The starting design is an 88-residue helical minibinder that rests its first, fourth and fifth helices against its target, a hybrid cluster protein-associated redox disulfide domain-containing protein from Desulfobacula (possibly just one domain of it).

Target: MSGKKKQVQNRITQQMTVLDVVSTCEKTLPVFKEYDAIAGECICCKSLFESIHSVAKKYDFDLQKLLNRLNAAASSNLL

Starting design: SPAQEKEIDKQFDSLKEYLKRNGELEQFGEERLEELKEKSKKKGINPQLLMYEVLKSMGTPSAVKALIVIGKLTDDPEFKKEIERLAQ

Co-folded model of the target and the binder:
């Protein structure tokens, strides 16, 4: 039975690394750039191998809001 | 310095998990990663530069993917200069 193992294209979770997110959908880059202004540094440069959860904790972001923003950007891909 | 060492630990732990997830940790060697981490702490070397050297030396598809992404994303003049130097 192939339960919950459907392919989730452009579905971003907190366990994905910044690398996973950007390599899967480059349209998430502008979201990270917006958050760079808040963080005061380049998140993709400094946290590439860190999970989205870890990034949110490191910079004190609202994790769910960040995930919503990333998923919204990924959905604009129209695919 | 304790805060710096904590950050270095976190960055190397993140790289270790990335290599482990891609089945590449055994090829590179966990002991070698620990040596590089201690080198960063003792000599004050930027851990991101050491991680770049790891990725370049491996040359695996996942390492190349990481380097390509880094090259596309960095608009930070300081980091871009370091990446260009290491990419040669």
């Amino acid at each position: 039975m192939s339960g919950k193992k459907k392919q989730v294209q452009n579905r971003i979770t907190q366990q994905m690394t910044v690398l996973d997110v950007v390599s899967t959908c480059e349209k998430t880059l502008p979201v990270f750039k917006e958050y760079d202004a808040i963080a005061g540094e380049c998140i993709c440069c400094k946290s590439l191998f860190e999970s989205i959860h870890s990034v949110a904790k490191k910079y004190d972001f609202d994790l769910q809001k960040l995930l919503n923003r990333l998923n919204a950007a990924a959905s604009s891909n129209l695919l | 310095s304790p805060a710096q060492e904590k950050e270095i630990d976190k960055q190397f732990d993140s790289l270790k998990e990335y290599l482990k997830r891609n089945g590449e940790l055994e090829q590179f060697g966990e002991e070698r990663l620990e040596e590089l981490k201690e080198k960063s702490k003792k000599k004050g070397i930027n851990p991101q530069l050491l991680m770049y050297e790891v990725l370049k030396s491996m040359g695996t598809p996942s390492a190349v993917k990481a380097l390509i992404v880094i090259g596309k994303l960095t608009d930070d003049p300081e980091f871009k200069k370091e990446i260009e130097r290491l990419a040669q």

The binder's Ser14, Leu15, Tyr18, Leu55 and Ala66 gather around Phe49, on a loop of the target. Along helix 5, Val69, Ile70 and Leu73 cover a mostly nonpolar stretch that includes the target's Leu19, Val22, Cys44 and Leu48. Salt bridges join the binder's Arg21 and Lys72 to the target's Asp20 and Glu26. All structures and binding effects here are computed, not measured.

The first mutant, L55I, leaves predicted binding about the same. Leucine and isoleucine both touch the target's Phe49 from helix 4, so this spot seems to tolerate a differently branched hydrophobic side chain. The starting design remains the incumbent, the best so far and the basis for the next mutant.

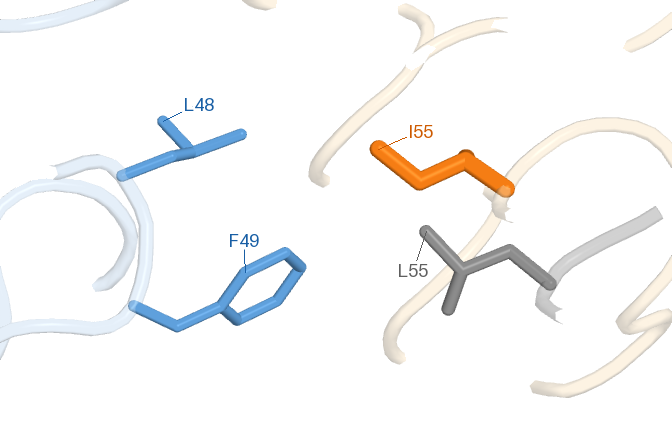
L55I beside the target's Leu48 and Phe49, with the old side chain gray, the new one orange and target residues blue. Only one of the repeated predictions is pictured each time, with dashes for its possible hydrogen bonds; the description keeps to bonds found in a majority of the models.

With D75N, computed binding goes up. The swap removes a negative charge from a binder loop, where neither residue keeps hold of the target. Elsewhere, the binder's Tyr18 gains contact with Thr17 and a hydrogen bond to Asp20, and its Lys65 reaches the target's Leu19. Any benefit looks indirect, and the contacts don't reveal how it arises. This mutant becomes the incumbent.

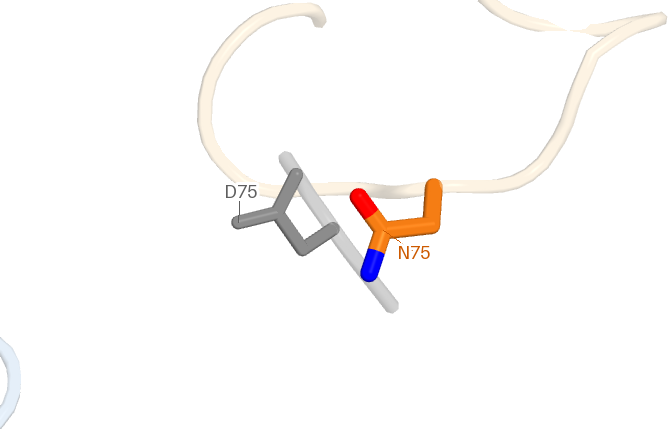
D75N, with the old binder overlaid on the new pose and no target residue near enough to draw.

R21Y/K72I makes predicted binding much weaker, leaving no reliable bound arrangement. Arg21 on helix 1 and Lys72 on helix 5 had paired with the target's Asp20 and Glu26, and neither replacement has the charge to do so. That is a plausible cause, though the swaps can't be judged separately. Both are dropped.

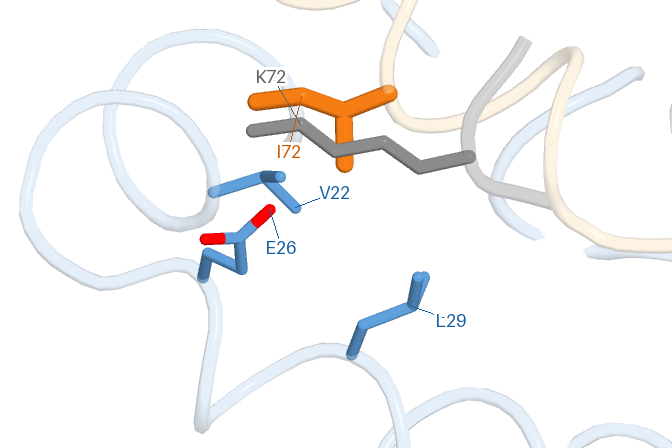
K72I near the target's Val22, Glu26 and Leu29.

S14A is expected to help. Like the serine before it, alanine sits on helix 1 against the target's Phe49. Shedding the hydroxyl probably suits that aromatic neighbor, and alanine also favors helices. Although the binder's Met51 loses touch with Phe49 and its Leu73 with Leu29, Ala14 joins Asn75 in the incumbent.

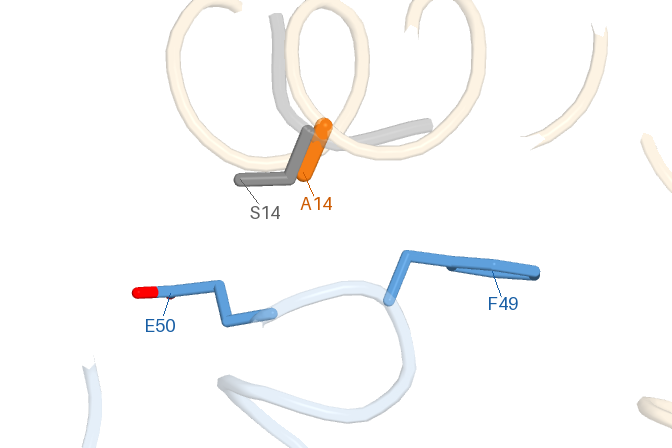
S14A next to the target's Phe49 and Glu50.

For Y18L/Q48D, computed binding falls sharply, and the binder has no dependable placement. Tyr18 had lain across the target's Thr17, Leu19, Asp20 and Phe49 while hydrogen bonding to Asp20. Leucine offers neither the broad ring nor the hydroxyl. On helix 4, the binder's Gln48, which touched Cys45, becomes shorter and charged. Either change could be responsible, and the incumbent stands.

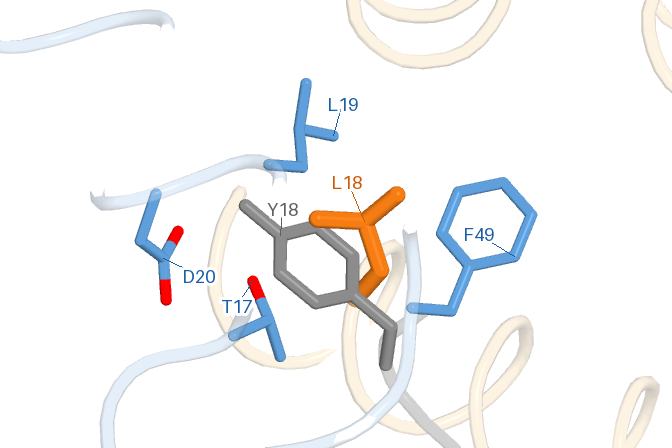
Y18L among the target's Thr17, Leu19, Asp20 and Phe49.

K72N is expected to hurt badly. Lysine lay along the target's Glu26 and formed a salt bridge with it, whereas the short, neutral asparagine makes no lasting contact. Other pairings shift too, with the binder's Arg21 replacing Lys65 as the partner of Asp20. This lone swap suggests that position 72 needs reach and positive charge, so lysine stays.

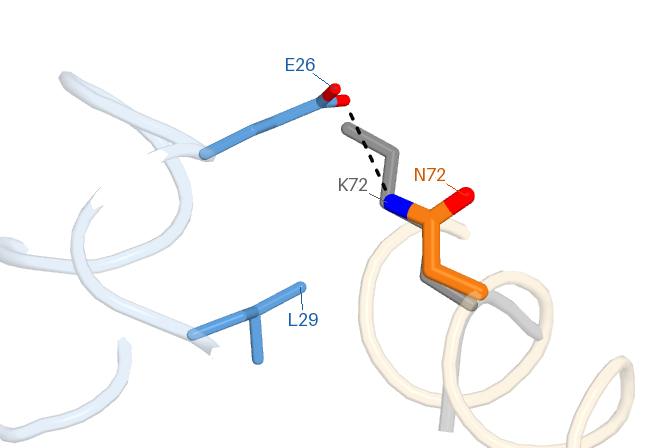
K72N opposite the target's Glu26 and Leu29.

Predicted binding is weaker with I70Q. On helix 5, isoleucine nestled against the target's Leu48, which glutamine only grazes. A polar amide is probably a poor cover for that greasy side chain, and the swap is discarded.

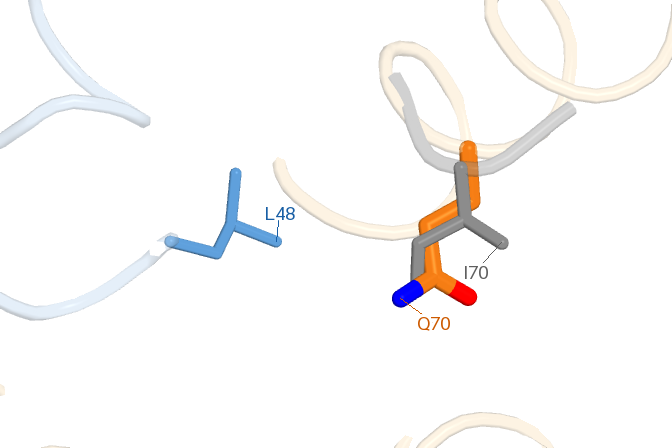
I70Q beside the target's Leu48.

Y18W/K72Y sends computed binding far down, with no trustworthy pose left. Tryptophan keeps position 18 aromatic but is bulkier and lacks the hydroxyl suited to the target's Asp20. Tyrosine at 72 cannot form the salt bridge to Glu26. Since losing Lys72 was already costly by itself, this mutant says little about tryptophan. Neither swap is kept.

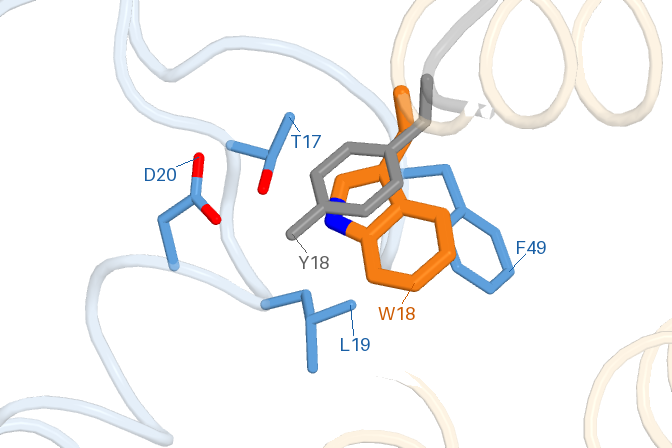
Y18W with the target's Thr17, Leu19, Asp20 and Phe49.

K65L/I70M makes no real difference to predicted binding. On helix 5, Leu65 preserves lysine's contacts with the target's Leu19 and Ser23 but gives up a salt bridge to Asp20. Met70 only brushes the target's Leu48, yet unlike glutamine it remains nonpolar. The swaps may each be harmless or may offset one another, and the incumbent is unchanged.

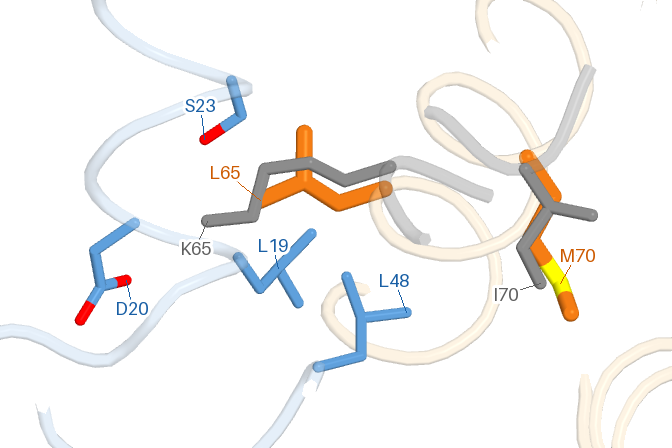
K65L/I70M near the target's Leu19, Asp20, Ser23 and Leu48.

Computed binding goes down with L73Y. Leucine touched the target's Cys44 from helix 5, and tyrosine extends that to Leu29 and Lys33. However, the neighboring Lys72 no longer lies snugly along Glu26, and Lys65 again cedes Asp20 to Arg21. The larger ring may disturb how the helix sits, so touching more of the target need not be an advantage. Leu73 stays.

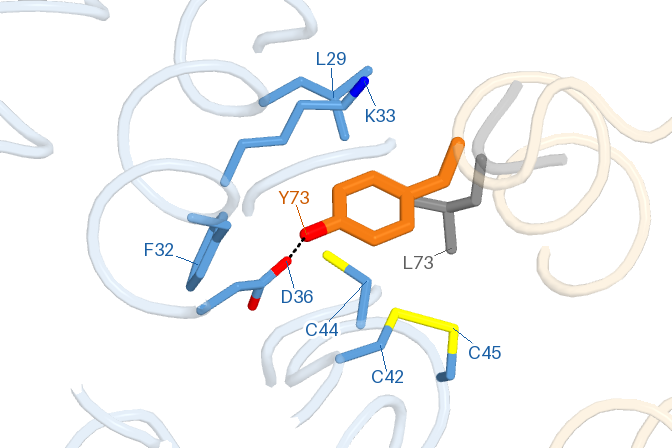
L73Y amid target residues including Leu29, Lys33 and Cys44.

N22E/I70Y gives stronger predicted binding. Position 22, on the binder's helix 1, has no persistent target contact before or after. Tyr70 keeps isoleucine's contact with the target's Leu48 and adds a hydrogen bond to the backbone of Cys45, while the binder's Lys65 lets go of Asp20 and Val69 of Leu19. A ring that covers leucine and carries a polar tip is an appealing explanation, but its effect can't be separated from that of Glu22. Both enter the incumbent.

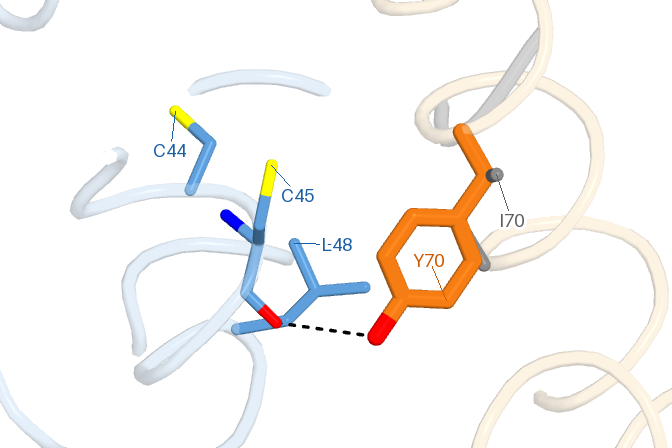
I70Y alongside the target's Cys44, Cys45 and Leu48.

K65F is expected to hurt. Lysine rested on the target's Ser23, whereas phenylalanine only skims Ser23 and Leu19. Given that leucine was tolerated here as part of a pair, the trouble is more likely the rigid ring's shape than the missing charge. The incumbent keeps Lys65.

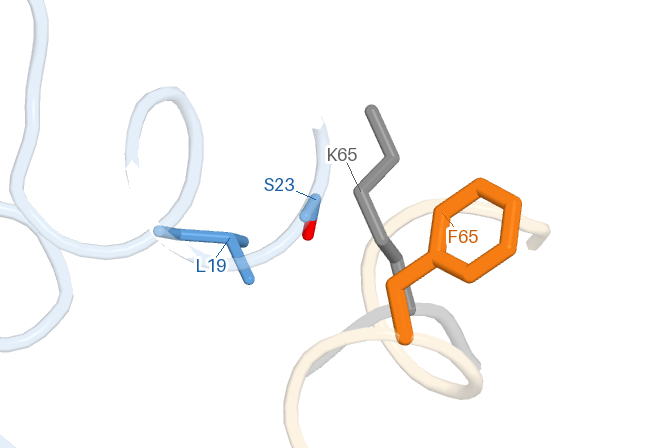
K65F facing the target's Leu19 and Ser23.

With Q48V/N75D, computed binding rises. The binder's Gln48 had only a glancing contact with the target's Cys45 and Lys46, and valine settles against both, plausibly fitting the cysteine and the hydrocarbon stem of the lysine. Position 75 returns to its original aspartate, still without a stable target contact. Valine is the visible change at the interface, but neither swap is tested alone. Both carry forward, so the earlier Asn75 is evidently not essential.

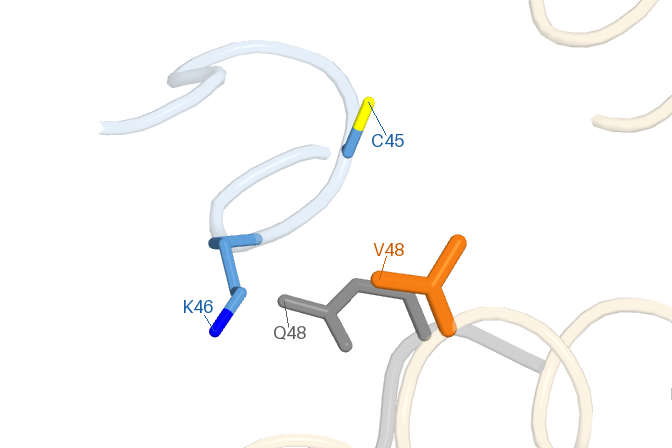
Q48V against the target's Cys45 and Lys46.

Predicted binding weakens with E7D/L55R. On helix 1, Asp7 forms a salt bridge with the target's Lys46, which glutamate hardly reached. But Arg55 abandons leucine's contact with Phe49, and the binder's Val48, Lys65 and Ala66 lose Cys45, Ser23 and Leu19, respectively. The new bridge may not make up for putting a charge in the hydrophobic cluster. The pair is set aside.

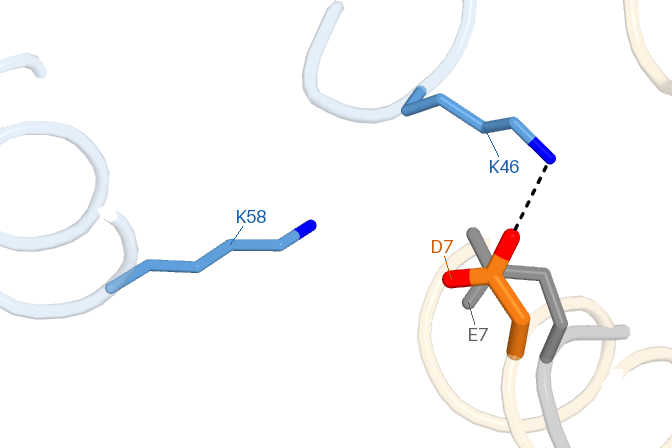
E7D near the target's Lys46 and Lys58.

Y18D brings a steep drop in computed binding, and no credible pose emerges. The tyrosine had covered the target's Thr17, Leu19 and Phe49 and hydrogen bonded to Asp20. Aspartate strips away that cover and would put a negative charge near another. This isolated swap supports Tyr18 as an anchor, in keeping with the paired mutants that replaced it, and tyrosine stays.

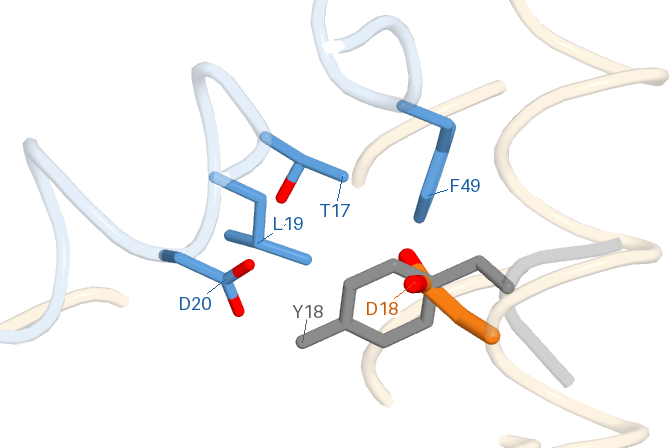
Y18D overlaid on the earlier design's pose, with the target's Thr17, Leu19, Asp20 and Phe49.

L15F/A66L is expected to hurt a great deal. Both enlarged side chains, on helices 1 and 5, still touch the target's Phe49, but position 66 loses Leu19. The binder shifts, breaking Tyr18's hydrogen bond to Asp20 and bringing its Glu7 near the like-charged Glu50 of the target. Together the swaps probably overfill the space around Phe49, and neither is adopted.

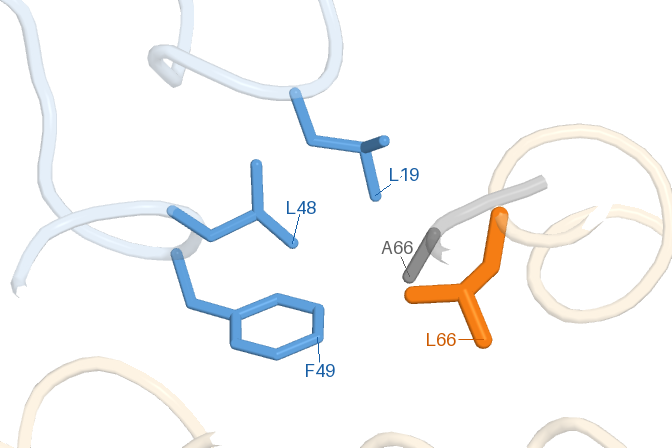
A66L near the target's Leu19, Leu48 and Phe49.

The best design overall is therefore S14A/N22E/Q48V/I70Y, with much stronger predicted binding than the start and a confidently modelled interface. Its Tyr70 still rests on the target's Leu48, though the hydrogen bond to Cys45 is no longer evident.

Final design: SPAQEKEIDKQFDALKEYLKREGELEQFGEERLEELKEKSKKKGINPVLLMYEVLKSMGTPSAVKALIVYGKLTDDPEFKKEIERLAQ

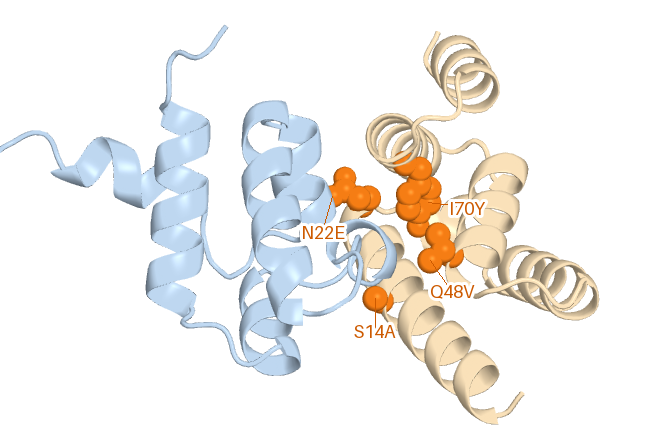
The whole final complex, with the target pale blue, the binder pale orange and side chains that differ from the start shown as orange spheres.

For this target, the predictions favor a close-fitting hydrophobic pocket around Phe49, built from the binder's small Ala14 and Ala66 and medium-sized Leu15 and Leu55, with isoleucine tolerated at 55. They most clearly favor keeping Tyr18, whose ring spans Leu19 and Phe49 while its hydroxyl can meet Asp20, and Lys72, long and positive opposite Glu26. Arg21 also pairs with the target's Asp20, though it is never changed alone.

Around these anchors, the preferred binder has Val69 on Val22, Leu73 on Cys44 and a nonaromatic side chain such as Lys65 over Leu19 and Ser23. Its Tyr70 covers the target's Leu48, and its Val48 meets Cys45 and Lys46, each supported only as part of a pair. The predictions argue against replacing Tyr18 or Lys72, against glutamine at 70, and against the rings tried at 65 and 73. More tentatively, they discourage extra charge or bulk around the target's Phe49.